A binder at this site has a mixed chemical problem to solve: the surface, mostly helical, sets phenylalanines among carboxylates, histidines and amides, so covering its nonpolar parts means taking water away from polar neighbours. The target is a bacterial type III effector, and the binder is an antibody Fv. All the structures and binding outcomes here come from computation, and none has been measured.

Target sequence: MPITTFINKVKTNQSVSFDDTMHIINEHYQYTPTTFSNGLGDNSVTNAAGSNEGSCKIFAFAQLNQLDQQHTLNLFGDFYHQDVLNDPDGNDHQNIRNFMQYGWEGIQFSETNSLRLK

Starting Fv: VH: QVQLQQSGPRLVRPSQTLSLTCAISGDSVTSKSAIWSWIRQSPSRGLEWLGRTFLRSKWNNDYAVSVKSRITVNPDTSRNQFTLQLNSVTPEDTALYYCARIPLQDVDDTQPPEFYWGQGTLVTVSS VL: QSALTQPASVSGSPGQSITISCTGTSSDDVVMDFVNWYQQHPDKAPKVLLYEVSKRLSGVSSRFSGSKSGNTASLTISGLQAEDQADYHCSSSTSSNTYVFGGGTKLTVL

Predicted starting complex, target first:
């Protein structure tokens, strides 16, 4: 599936799975592990390069394609829609939960080359 | 240590329902890190995934297209087990049946993935 | 059915390297990014060697490696040993939330 077709699907609020998101990213981009922080103040989480690669790929992809906070959250599929939304007091999926609270203001990559088009 | 203990009949007559049980020890059927699956193996078809049940916010079930009209996979939280029911069996359903714990995919790094299989139950469908 | 295609058999001598392929029949149905590899000795349940194409489980020898190119995943076994003689299966998820296995490959160590 072309990137533009997938992005239009996301922007029109059509359901996508986490597996669909990973497939699109892996098919079209060469990934380089990158350190990034997520959240603000005392609740910020630093993700070392090579760790938490699902979140790293999703945030890098969404940033490159200028997706808003909600469309970016939808890229996580059922990790967001079921695991996080139906358990608001949970302590799993910290990158999703921080992004829900702090949005794009809380995302900082150490390098801007996490994803490059193939 | 997770162990999966299978039980159920080894001979089922055509048109009957095949019922198998997989008892879980060392883990809970309600684990949010596990997918509880049934797989069968025969000389003619090799390994064949049949279906699964797993808990996120609610119980989810997925079934192979080839058996979807005849299969049910259910968790049993009170006995910490899960079951397979396959209706209207024919001799083509003769196989070695496995239950398995497959790690539920996660978006980020968590615990190492854990795979466990039962030892299998050979079920013969014959008159 | 629609599935992953594996060669029926592969052979090699001790110390050699061999590769077993696993090819999806349609890129829209099988998501090759999530291929797992299983080793199965006679009368035993399958044992997972690799998950997500190339990730080794703890305790699996580094002689086992995995890769993917296009719609084909590959398991490579280097430094073949007699104990490697077994059936090998690939598996993956589909875009319709199902799971599939390849037909299996019998590895003979000569």

Numbering is sequential along each chain, with no antibody scheme applied. Binder residues carry VH or VL, and unprefixed residues belong to the target. Each candidate is built on the template, the best design so far.

At the start, CDR-H3 lays VH V107 against F18, F76 and F79, while VH D108 hydrogen-bonds to S55 and N95. CDR-H2 meets Q82, D83 and N86, and CDR-L1 lies along the helix bearing D19, H23 and N26.

If VH Q105M is applied, binding is predicted to go down. The CDR-H3 glutamine rests on F18, which might seem a natural partner for methionine, but the candidate has no reliably placed complex, so contacts cannot explain the loss. The starting design remains the template.

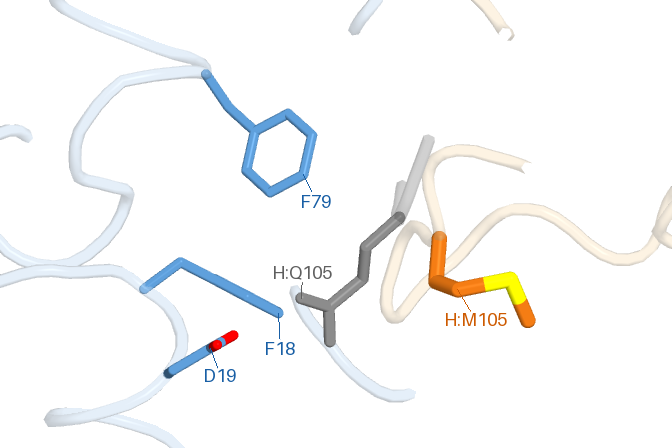
VH Q105M, laid onto the earlier pose near F18, D19 and F79, with the old side chain gray, the new one orange and target residues blue. Each close-up shows one of several predicted models, with close polar atoms joined by dashes; the discussion ignores those that don't recur across predictions.

VH R56Y makes the modelled Fv bind the target worse. This CDR-H2 arginine lies against F79, Q82 and D83 and forms a salt bridge with D83. Tyrosine replaces a flexible cation with a rigid ring, but its pose is too uncertain to show what causes the decline. Arginine stays.

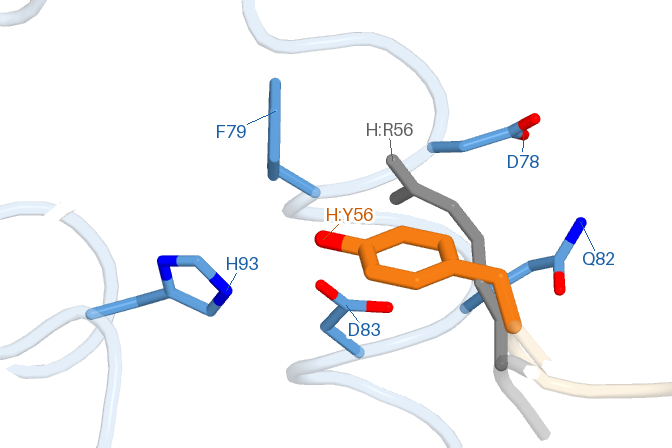
VH R56Y, superimposed on the earlier pose beside F79, Q82 and D83.

The computed verdict on VH D109K is worsened binding. The aspartate ties CDR-H3 to the target's loop at N52, through hydrogen bonds that involve the backbone of each partner. Lysine is longer and oppositely charged, though without a dependable pose its effect on those bonds is unknown.

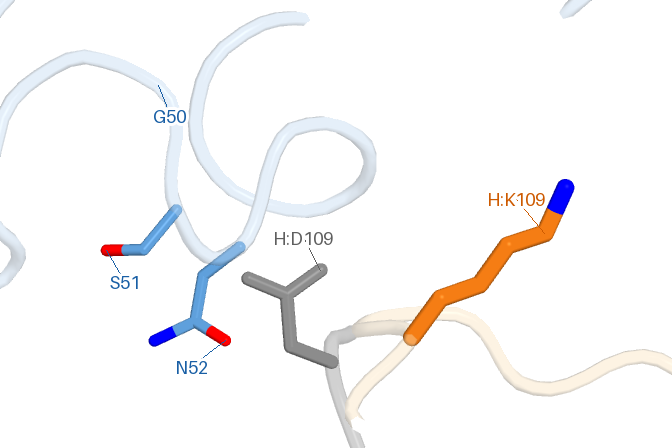
VH D109K beside G50, S51 and N52.

The VH D109S candidate is predicted to bind less avidly than the template. Serine is a gentler replacement beside N52, yet again no convincing pose emerges. This particular template seems sensitive to losing the aspartate, which is retained.

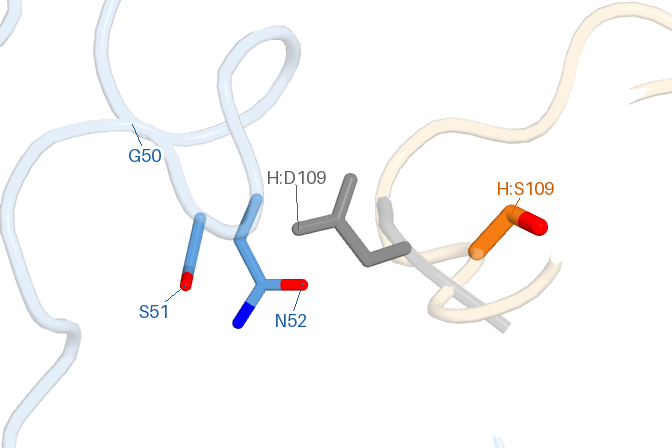
VH D109S with G50, S51 and N52.

With VL V31R, interaction with the target is predicted to be strongly favoured. Valine in CDR-L1 simply leans on H23. Arginine keeps that contact, extends onto D19 and forms salt bridges with D19 and D20, so the gain plausibly comes from giving an acidic patch a countercharge. Nearby, VL D33 settles against H23 and comes close to the like-charged E27, which pairs with VL K68. This candidate becomes the template.

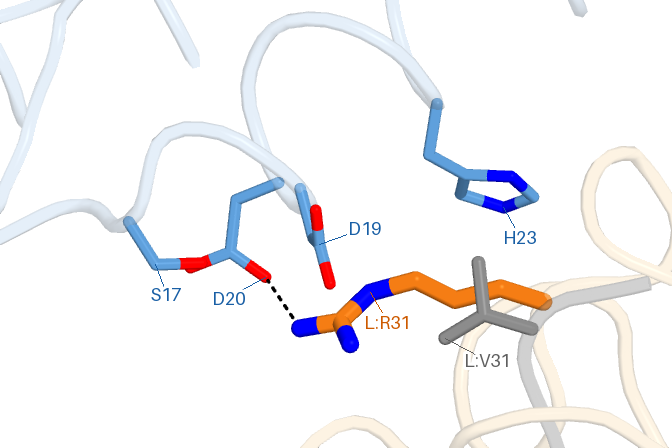
VL V31R near D19, D20 and H23.

If VH V107Y is introduced, binding is expected to stay flat. Tyrosine preserves valine's packing against F18, G54, F76 and F79 and its backbone hydrogen bond to G54, while reaching H93 and I96 and hydrogen-bonding to H93. Perhaps the cost of accommodating the ring offsets the added contacts. The template keeps valine.

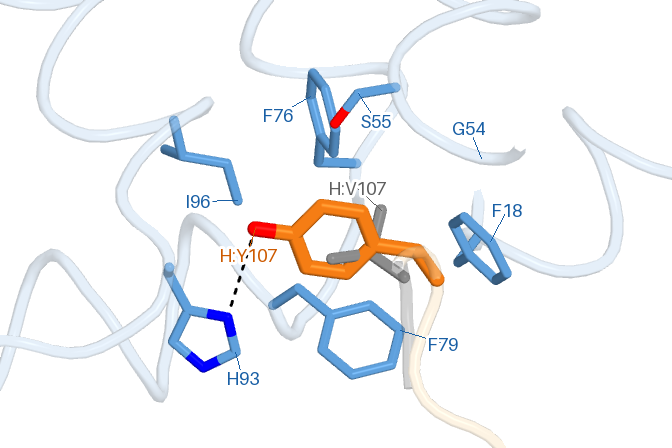
VH V107Y among F18, F76, F79, H93 and I96.

VH V107P makes the Fv bind far better in the prediction. Proline occupies the same aromatic cluster as valine, and the backbone hydrogen bonding now includes S55 alongside G54. VH L104 comes to rest on F79 and VH D108 on N95, although VH D108 gives up its bond to the S55 backbone. Both the attraction and the repulsion at E27 disappear. Since proline restricts the main chain, a reasonable inference is that it holds CDR-H3 in a shape that fits the site. It joins VL R31 in the template.

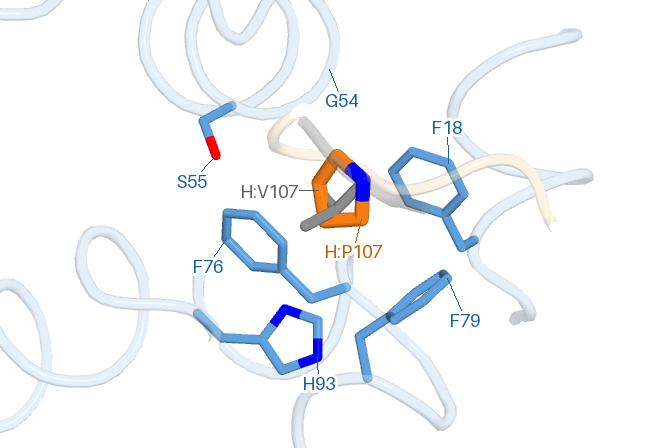
VH V107P with F18, G54, S55, F76 and F79.

For VH Q105Y, the computed verdict is steady binding. In this template the glutamine only grazes F18, D19 and F79. Tyrosine makes fuller contact with F18 and M22, and VH D106 moves against F79. Why the extra packing earns nothing is unclear, and the mutation is left behind.

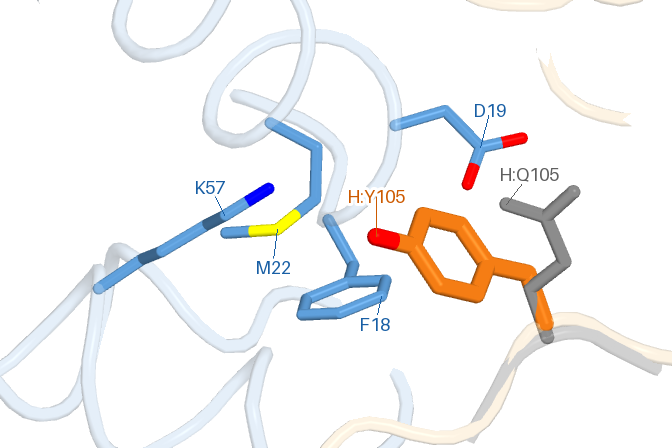
VH Q105Y near F18, D19 and M22.

The VH D108T candidate is predicted to bind far less avidly than the template. Aspartate fits against N52 and N95 and hydrogen-bonds to S55 and N95, whose hydroxyl and amide groups suit a carboxylate. Threonine is neutral, branched and shorter in reach, and probably cannot sustain that network, although there is no trustworthy pose to confirm it. Aspartate stays.

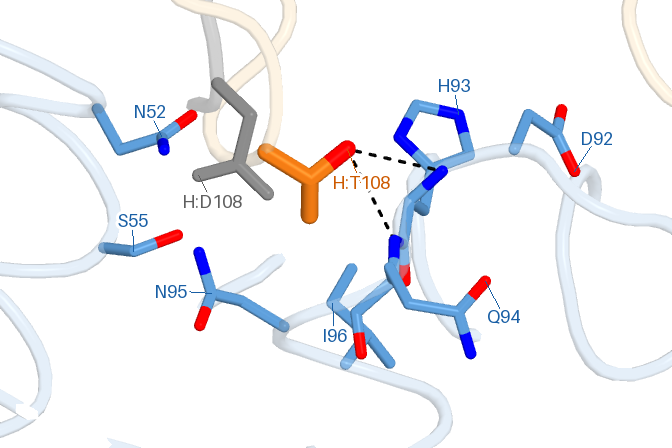
VH D108T among N52, S55, H93 and N95.

With VL R31G, the modelled interaction is strongly disfavoured. Glycine keeps no stable contact with the target, forfeiting the salt bridges to D19 and D20 and the packing on D19 and H23. VL D33 also stops resting on H23, and VH S57 loses its hydrogen bonding to Q82, suggesting that the disturbance spreads across the interface.

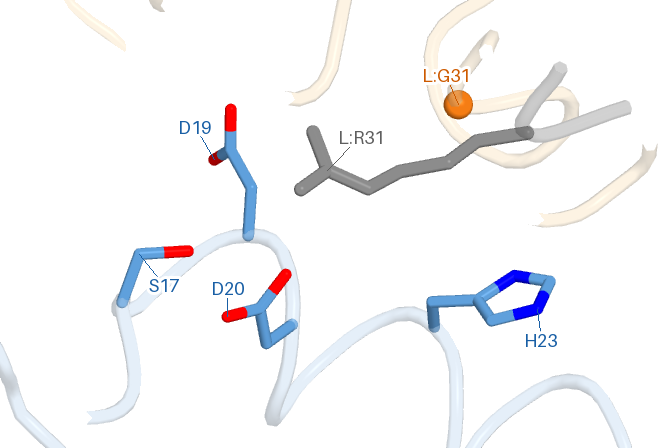
VL R31G beside D19, D20 and H23.

If VL R31T is applied, predicted binding again falls sharply. Threonine touches H23, much as valine does, but leaves D19 and D20 without their arginine partner, and VL D33 loses its hydrogen bond to N26. Taken together, valine, glycine and threonine imply that the position needs arginine's reach, its charge or both. The template keeps it.

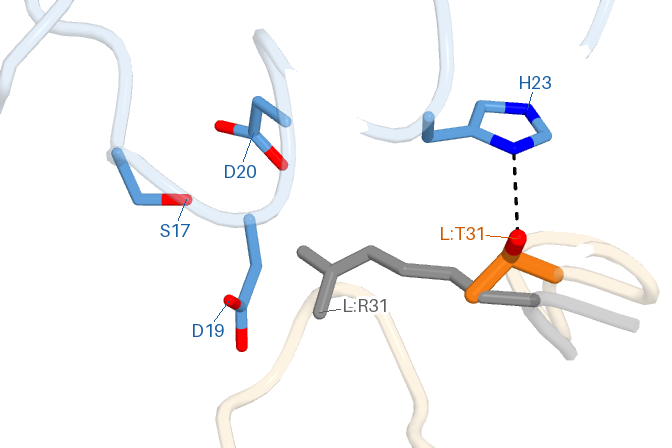
VL R31T beside D19, D20 and H23.

VH D106M makes the modelled Fv bind better. By now the aspartate merely skims F18, F79 and H93, whereas methionine lies against F79. A carboxylate is costly to dehydrate beside an aromatic ring, and a flexible thioether can mould itself to one, which probably explains the improvement. This candidate becomes the template.

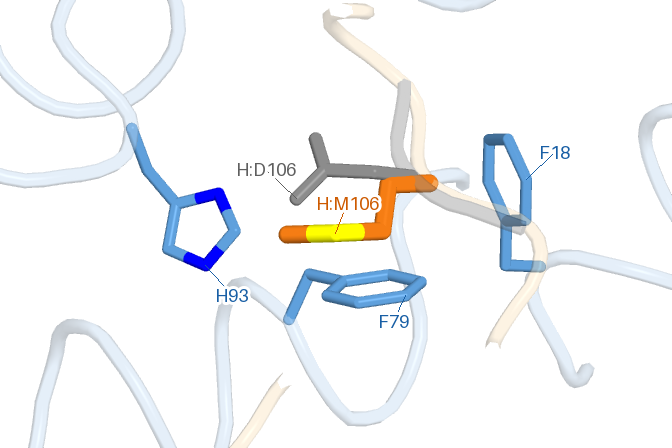
VH D106M with F18, F79 and H93.

On this template, the computed verdict for VH D109S is steady binding. Serine loses the hydrogen bonds to N52 and only brushes that residue. The same mutation hurts the starting design, so the intervening changes may have made this contact dispensable. With nothing gained, aspartate remains.

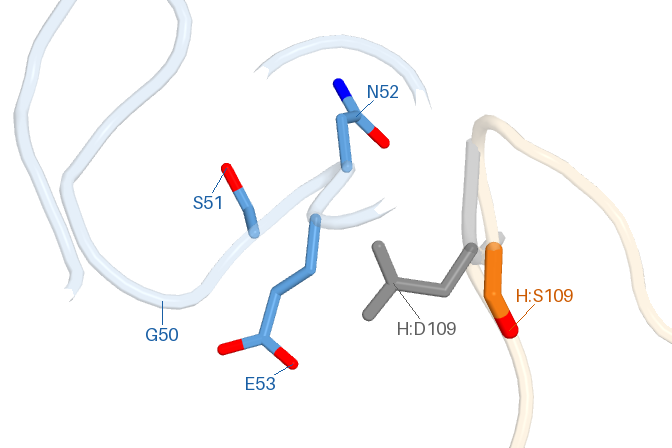
VH D109S near G50, S51, N52 and E53.

The VL F34H candidate is expected to bind about as well as the template. Phenylalanine and histidine both rest on D19, suggesting that either flat ring can serve at this CDR-L1 position despite their different polarity. Phenylalanine is kept.

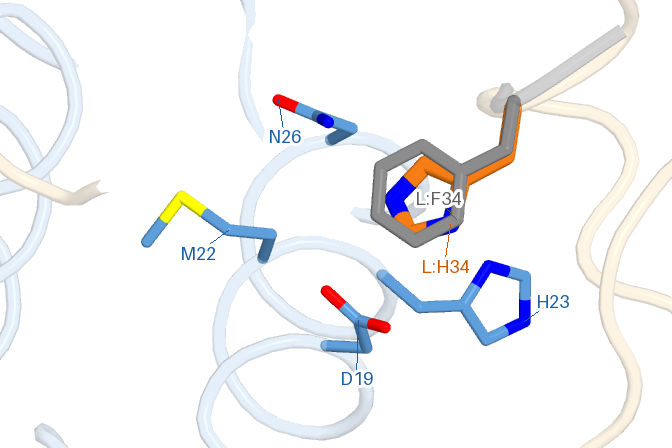
VL F34H with D19, M22, H23 and N26.

With VH K58R, the interaction is predicted to be unaffected. Both lysine and arginine hardly reach Q82, as expected for a conservative exchange at the margin of the CDR-H2 contact. The template is unchanged.

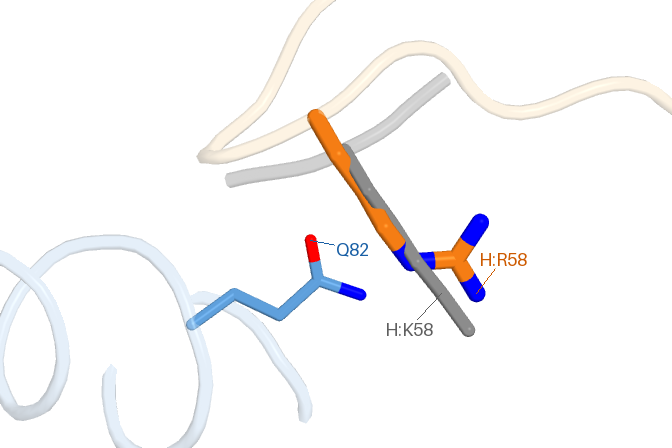
VH K58R next to Q82.

If VH S57G is applied, binding is expected to hold level. Serine nestles against Q82 and N86 and hydrogen-bonds to both, while glycine retains only a glancing contact with Q82. Meanwhile VH R56 shifts its packing from Q82 and D83 to D78 and F79. That shift may compensate, or the serine's bonds may be worth little more than bonds to water. Serine stays.

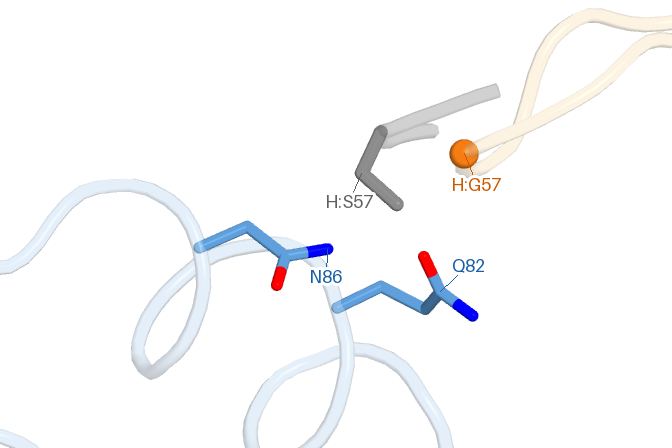
VH S57G beside Q82 and N86.

VH R56N leaves the modelled Fv binding much as before. Asparagine gives up the D83 salt bridge and scarcely contacts D78, Q82 or D83. However, VH S57 transfers its hydrogen bonding from Q82 and N86 to D83, and VL R31 adds packing against D20. The salt bridge thus appears optional here. Tyrosine's poorer result comes from a different template, so either side chain or background could account for the contrast. The mutation is not carried forward.

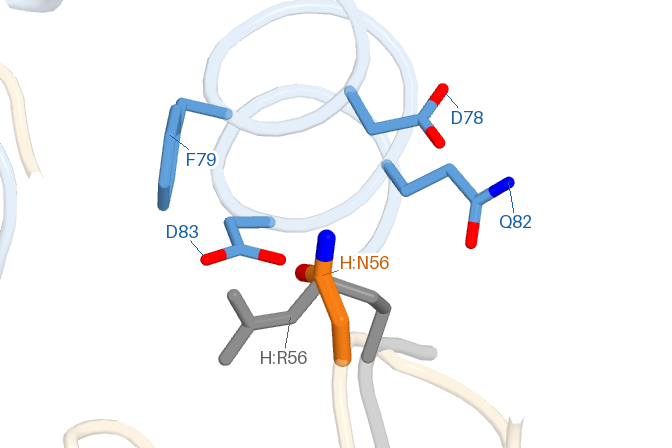
VH R56N near D78, F79, Q82 and D83.

The best design overall combines VH D106M/V107P with VL V31R. It is predicted to bind far better than the start, and its interface is modelled with confidence.

Final Fv: VH: QVQLQQSGPRLVRPSQTLSLTCAISGDSVTSKSAIWSWIRQSPSRGLEWLGRTFLRSKWNNDYAVSVKSRITVNPDTSRNQFTLQLNSVTPEDTALYYCARIPLQMPDDTQPPEFYWGQGTLVTVSS VL: QSALTQPASVSGSPGQSITISCTGTSSDDVRMDFVNWYQQHPDKAPKVLLYEVSKRLSGVSSRFSGSKSGNTASLTISGLQAEDQADYHCSSSTSSNTYVFGGGTKLTVL

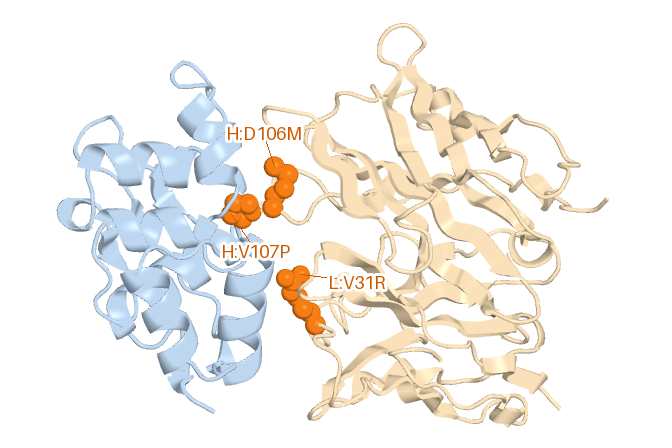
The whole final complex, with the target pale blue, the binder pale orange and the side chains that differ from the start as orange spheres.

The predictions favour a binder anchored through CDR-H3 and CDR-L1. At the cluster of F18, F76 and F79, they prefer the compact, constrained VH P107, with backbone bonding to G54 and S55, and the nonpolar VH M106 against F79. Next door they call for the carboxylate of VH D108 to meet S55 and N95, and at D19 and D20 for a long cation, VL R31. Once these are present, VH positions 56, 57, 58 and 109 and VL position 34 each tolerate the single replacement tried in that setting. The changes to avoid are small neutral residues at VL position 31 and threonine at VH position 108, while adding bulk with tyrosine at VH position 105 or 107 brings more contact without better predicted binding.